# Side-chain changes in a minibinder against a helix-turn-helix protein

The target was a helix-turn-helix domain-containing protein from Nitrososphaerota.

Target sequence: MGMLLPSEVESKALLPALRAVIVNLLVKKYELPQRRVAEALGITQPAVSNYLRMVRGKMRFLSENNVVQEVAEEIAKAIVEGEKEERIRGMLQAALVRLRRERVLCIAHKTLEPVLDVDSCHICD

Starting binder: SEREDRIMLRFYIDWWAKRDEMEREAKEKGFSEEEYNRRQAILSAEIDAFMDAAENGEEEKYAN

The two are predicted to dock like this:
Amino acid sequence: MGMLLPSEVESKALLPALRAVIVNLLVKKYELPQRRVAEALGITQPAVSNYLRMVRGKMRFLSENNVVQEVAEEIAKAIVEGEKEERIRGMLQAALVRLRRERVLCIAHKTLEPVLDVDSCHICD
Amino acid sequence: SEREDRIMLRFYIDWWAKRDEMEREAKEKGFSEEEYNRRQAILSAEIDAFMDAAENGEEEKYAN
Repeated sequence: MGMLLPSEVESKALLPALRAVIVNLLVKKYELPQRRVAEALGITQPAVSNYLRMVRGKMRFLSENNVVQEVAEEIAKAIVEGEKEERIRGMLQAALVRLRRERVLCIAHKTLEPVLDVDSCHICD
Repeated sequence: SEREDRIMLRFYIDWWAKRDEMEREAKEKGFSEEEYNRRQAILSAEIDAFMDAAENGEEEKYAN
């Protein structure tokens, strides 16, 4: 497995996991039509459907992480309450910062590169 | 397990890369609605196949 930078782990693994949790909340808990979810997140309807398919899987250690669930719920509520796209984008960016600070990114990185010692490694901080 | 999680994350990374490439190609070449839907169905079927394999304990088929 090649060397992965924190930004690659963030964009390729963490962000999709966060989006999947948000999409699942919006569709299952808040019962928004998939078209509305796509508009709110700035993605296509097929992408919404794919995120719903992905939540079936064993990505649970990220999607069921307490911090991921908390920030996803905050964003889902903001979307349901009709917050502007600029605010939602800001909340997504802030969520990624928090997930890095809470070392959730390090967990994902360690999963992809098991030789890392996440307890002593701060490259994802 | 950590191995199962790694297989899952690797699949997601590879899948999104393929989706991004399909979206770029669709914009560049101007896919018809029919062609876009056909390509999207292939991508969705890959997710379904992977999730079915994982539910049946067969995710090792996707290991690198």

All structures and outcomes described here were predicted by computation and have not been verified by experiment.

## 1. R19→P + Y36→H

The predicted effect of R19→P + Y36→H on the starting binder was strongly negative. In the binder's first helix, R19 had hydrogen-bonded to target T44 and rested against target A47. Proline touched target P46, A47 and N50 but lost the hydrogen bond, while H36 in the second helix gave up only marginal contacts. Proline, lacking a backbone NH, probably disturbed the helix, although the changes were not tested separately.

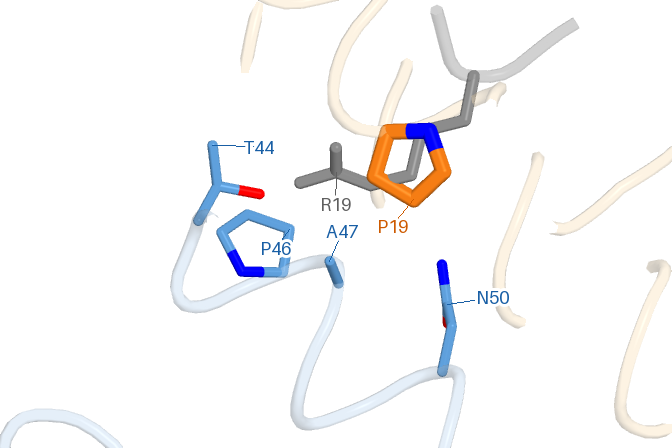
R19→P near target T44, P46, A47 and N50, with the old binder overlaid on the new pose (old side chain gray, new orange, target residues blue). In every panel, a dashed line is a polar contact in that particular model; some don't hold up in repeat predictions, and the text doesn't count them.

## 2. W15→F

W15→F was predicted to be advantageous. Phenylalanine preserved this first-helix position's contacts with target N50 and M54. Meanwhile, binder R19 and Y36 settled against target P46, and binder Q40 gained a hydrogen bond to target N50. The smaller ring may have let these residues approach more closely. This candidate became the best design so far.

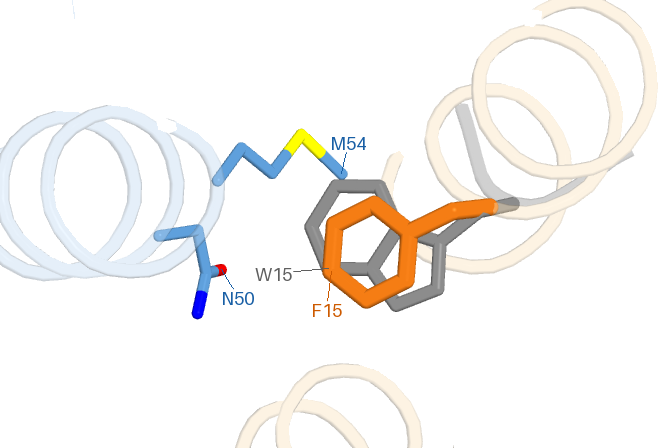
W15→F beside target N50 and M54.

## 3. L9→Q

L9→Q was predicted to be severely damaging relative to the best design so far. The first-helix leucine had occupied a largely nonpolar patch formed by target A13, M59, F61, T111 and L112. With glutamine, the binder could not be placed reliably, so the new contacts were uncertain. Burying a polar amide without suitable hydrogen-bond partners was the likely problem, and leucine was retained.

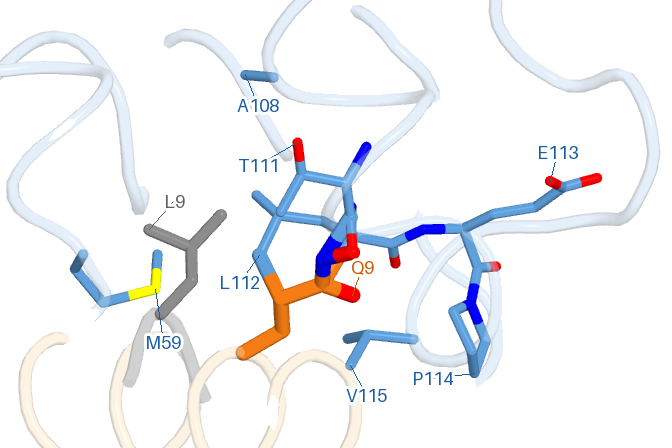
L9→Q with target M59, A108, T111, L112 and nearby residues.

## 4. D48→W

D48→W had a strongly negative predicted effect and was discarded. From the second helix, aspartate had formed salt bridges with target R53 and R56. Tryptophan lay against R53 but could balance neither positive charge. New contacts elsewhere, including a hydrogen bond from the backbone of binder A54 to target K58, apparently did not make up for the lost charge pairing.

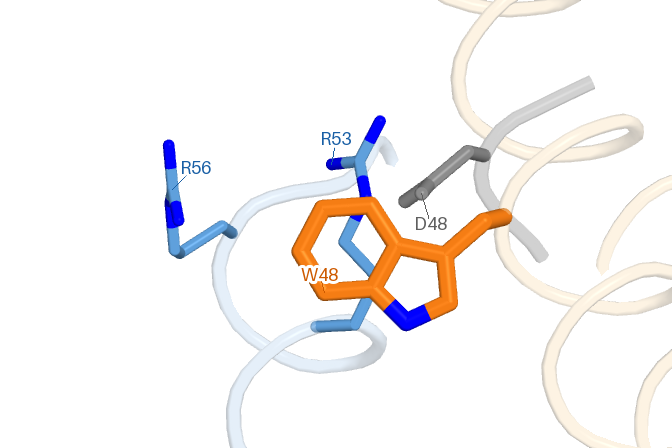
D48→W next to target R53 and R56.

## 5. R6→L + E23→S

Together, R6→L + E23→S were predicted to be highly damaging. Near the start of the first helix, leucine kept the arginine's contacts with target T111 and L112 but no longer reached target P114. Farther along, serine lost the glutamate's faint contact with target T44, and binder Y36 also left target P46. These modest losses did not fully explain so large an effect. Neither change was kept.

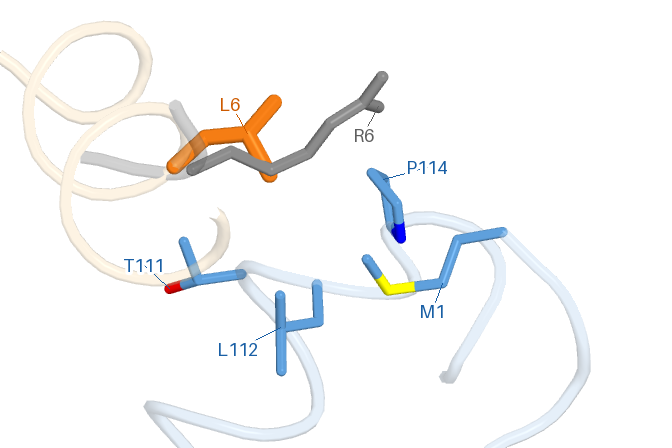
R6→L with target M1, T111, L112 and P114.

## 6. D14→R + S44→A

For D14→R + S44→A, the predicted effect was positive. Binder position 14 was peripheral: aspartate had made no lasting contact, and arginine only grazed target M1. In the second helix, A44 stayed against target R53 but lost the serine's hydrogen bond to target N50, and binder Q40 lost its bond to N50 too. Alanine's preference for helices may have outweighed those bonds, though this candidate could not separate the changes. Both were carried forward with F15.

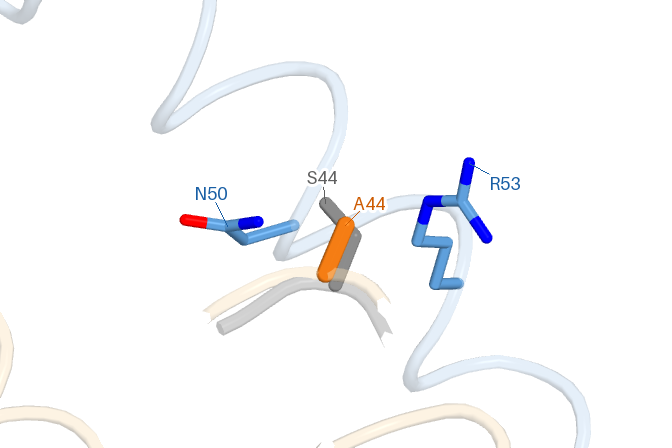
S44→A beside target N50 and R53.

## 7. D5→F + W16→M

D5→F + W16→M was predicted to be very damaging and was rejected. Binder position 5 touched target F61 with either side chain. Midway along the first helix, W16 had spanned target P16, N50, Y51 and M54, whereas methionine missed N50. The binder shifted, bringing its Y12 against target A13 and A17 and drawing its L9 off A13. The broad, rigid indole may have helped fix the binder's orientation, but F5 could also have contributed to the shift.

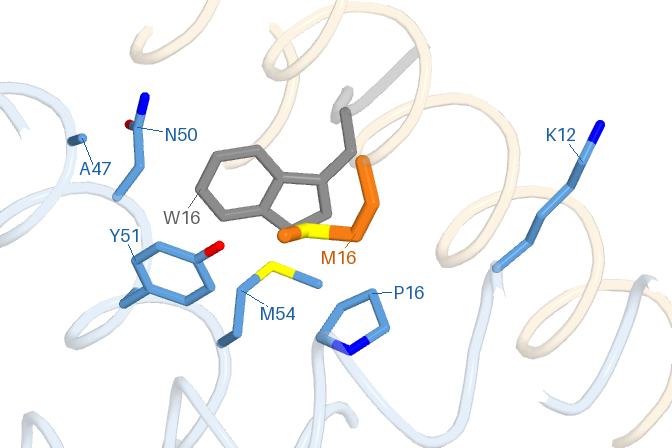
W16→M among target P16, N50, Y51 and M54.

## 8. I13→L + Q40→I

The predicted effect of I13→L + Q40→I was strongly negative. In the first helix, L13 kept contact with target K12, A13 and L112 but lost target M1. In the second, I40 touched target N50 as well as P46. Binder Y12 also lost its hydrogen bond to the backbone of target M54. Altered branching at position 13 or lost polarity at position 40 might have been responsible, and both changes were dropped.

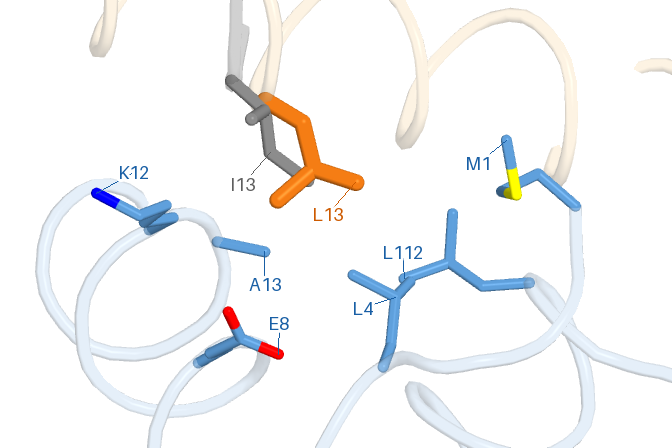
I13→L with target M1, K12, A13 and L112.

## 9. R19→F + I47→L

R19→F + I47→L was predicted to be advantageous. F19 gave up the arginine's hydrogen bond to target N50 but still covered target P46 and A47, nonpolar residues that plausibly suited a phenyl ring. In the second helix, L47 remained against target N50 and R53 while leaving M54. Binder W16 now reached target A47, binder Y36 returned to target P46, and binder E23 hydrogen-bonded to target T44. Neither change could be credited alone, and both entered the best design so far.

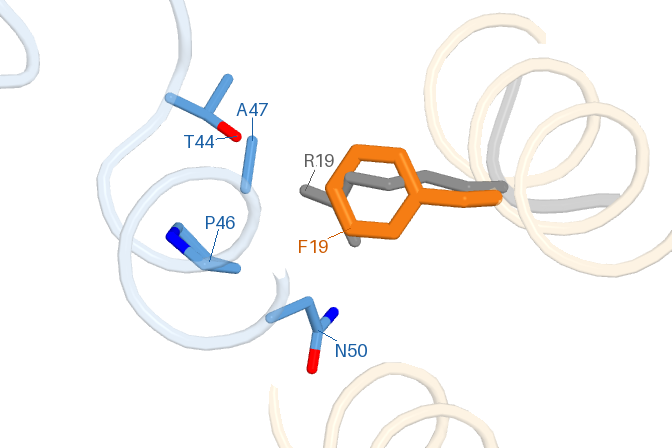
R19→F near target T44, P46, A47 and N50.

## 10. F15→L + Y36→S

A strongly negative effect was predicted for F15→L + Y36→S. L15 touched target M54 instead of N50, and the short S36 scarcely reached target P46, where tyrosine had rested. Binder F19 also left P46, and binder W16 lost target A47 and N50. This spread of losses suggested that the aromatic residues supported one another. Both rings were retained.

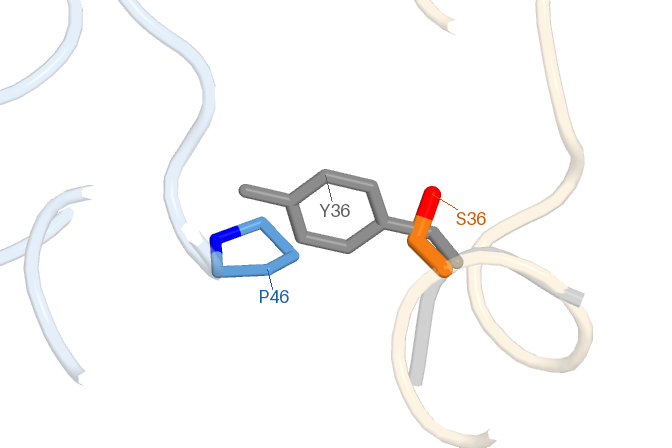
Y36→S near target P46, with the old binder overlaid on the new pose.

## 11. F19→Y

F19→Y was predicted to be highly damaging and was not adopted. Tyrosine hydrogen-bonded to target T44 and the backbone of target A47 but lost contact with target P46. Toward the start of the helix, binder R6, M8 and L9 lost target P114, G57 and M59, respectively. In this sequence, accommodating the hydroxyl may have come at the expense of distant packing.

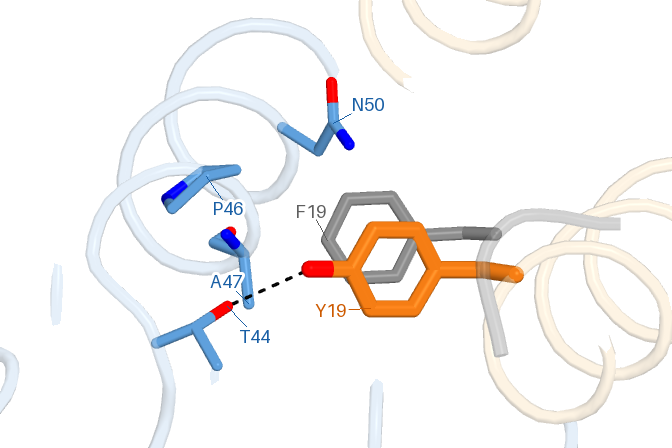
F19→Y with target T44, P46, A47 and N50.

## 12. D5→P + R6→I

D5→P + R6→I had a negative predicted effect, and neither change was kept. P5 still touched target F61, and I6 added target L112 to the arginine's contacts with T111 and P114. Binder R10, however, lost target M1. The contacts explained little; proline within the first helix or the removal of charged side chains may have mattered.

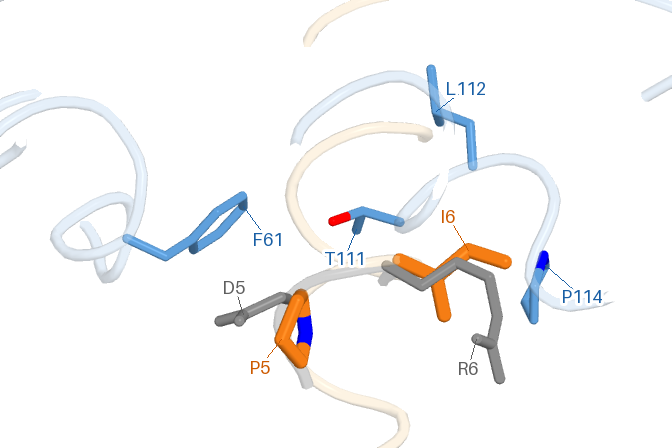
D5→P + R6→I beside target F61, T111, L112 and P114.

## 13. A44→S

The reversion A44→S was predicted to be damaging. Both side chains only brushed target N50 and R53, and serine did not recover its earlier hydrogen bond. Because binder R14 stayed in place, this candidate isolated a preference for alanine in the current design, perhaps arising from helix stability. A44 was retained.

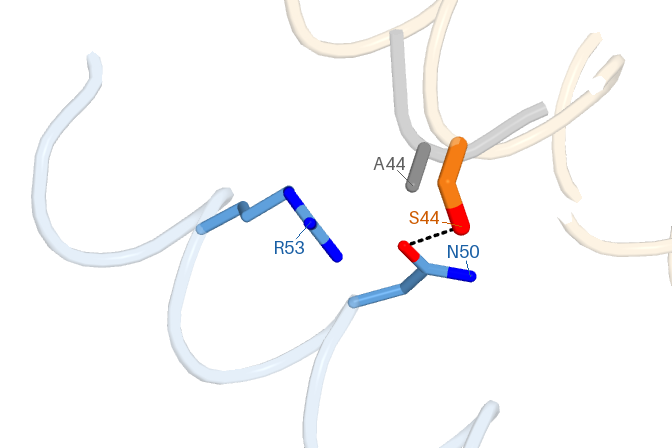
A44→S near target N50 and R53.

## 14. F19→Y + E55→L

F19→Y + E55→L was predicted to be tolerated, with a roughly neutral effect. Y19 again traded contact with target P46 for a hydrogen bond to target T44, while binder E23 lost its own bond to T44. In the second helix, L55 gave up the glutamate's salt bridge with target R56. Since tyrosine alone had been highly damaging, leucine apparently offset its cost, though the contacts did not show how. The best design so far was unchanged.

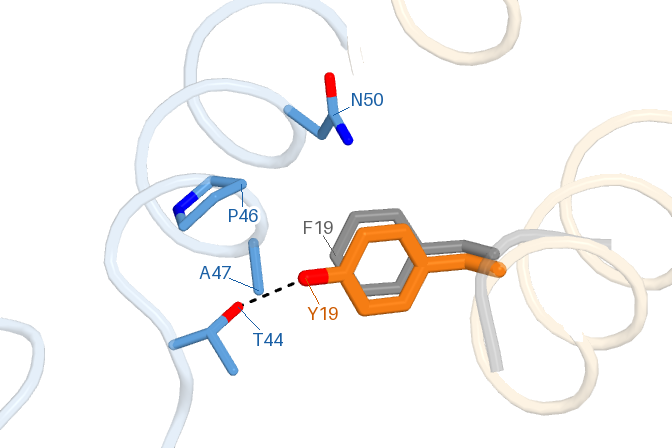
F19→Y beside target T44, P46, A47 and N50.

## 15. E2→Y + A44→V

For E2→Y + A44→V, the predicted effect was negative. Near the binder's N-terminus, glutamate had skimmed target K110, T111 and P114, and tyrosine skimmed only T111. V44 made firmer contact with target R53, but binder R10 lost its hydrogen bond to the backbone of target L112. The β-branched valine suits helices less well than alanine, which may have contributed. The pair was discarded.

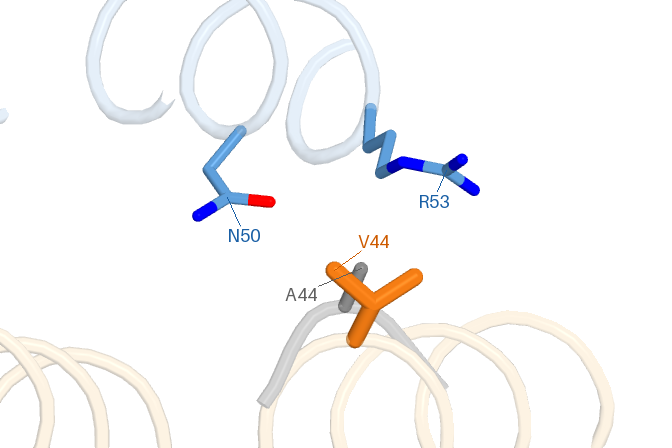
A44→V with target N50 and R53.

## 16. R10→Q + A44→V

R10→Q + A44→V was predicted to be damaging and was set aside. In the first helix, R10 had rested on target M1 and hydrogen-bonded to the backbone of target L112, which the shorter glutamine hardly reached. V44 made only glancing contacts, and binder D52 and E55 lost their salt bridges to target R56. Valine was never tested alone, so its share of the cost remained uncertain.

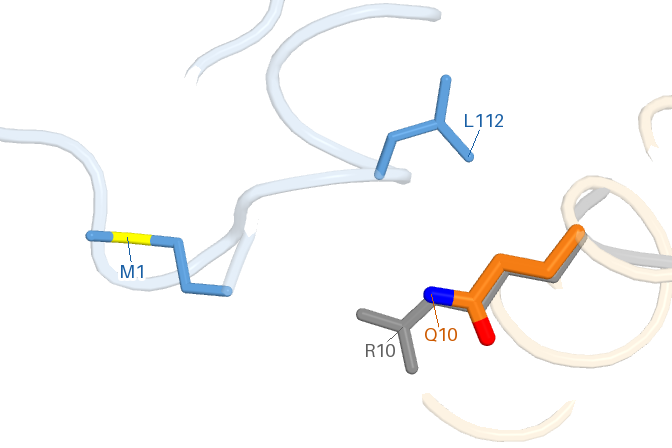
R10→Q near target M1 and L112.

## 17. E23→K + L47→E

The predicted effect of E23→K + L47→E was strongly negative. K23 lost the hydrogen bond to target T44. E47 kept leucine's partners, adding a hydrogen bond to target N50 and a salt bridge with target R53. However, binder D5, Y12 and W16 lost target F61, M59 and M54, respectively. The new polar bonds may not have repaid the cost of desolvating glutamate and rearranging this packing, although lysine could have shared the blame. Neither change was kept.

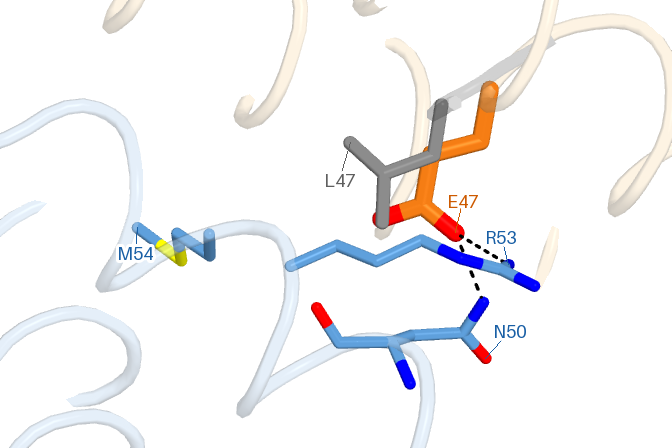
L47→E among target N50, R53 and M54.

## The final design

Candidate 9 was the best overall. It carried D14→R + W15→F + R19→F + S44→A + I47→L, whose combined predicted effect relative to the start was strongly positive, and its interface was modelled with confidence.

Final binder: SEREDRIMLRFYIRFWAKFDEMEREAKEKGFSEEEYNRRQAILAAELDAFMDAAENGEEEKYAN

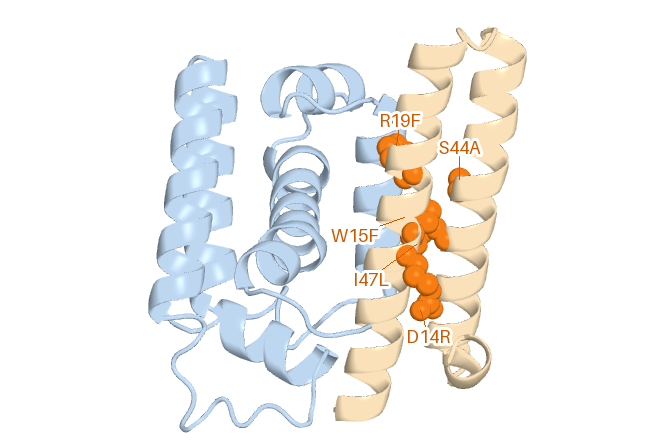
The final complex, with the target pale blue, the binder pale orange and side chains that differ from the start as orange spheres.

## What this target wants from a binder

The predictions favored a largely hydrophobic face on the binder's first helix. The clearest evidence was for leucine at position 9, set against target M59, F61 and L112, and for phenylalanine over tryptophan at position 15. Paired changes gave less direct support to binder I13, to binder W16 over target P16, Y51 and M54, and to binder F19 with second-helix Y36 around target P46. At the edges, they favored keeping binder R6 and R10 near target T111 to P114, and binder E23 near target T44.

Along the second helix, the predictions favored alanine at position 44, a nonpolar residue at 47, and aspartate at 48 facing target R53 and R56. Binder D52 and E55 also paired with R56, although E55 was replaceable alongside Y19.

The predictions argued against a polar residue at binder position 9, a bulky neutral one at 48 and, less certainly, proline in the first helix. Tyrosine at 19 depended on context and gave no net gain. New hydrogen bonds or salt bridges brought no predicted advantage when established nonpolar packing was lost with them.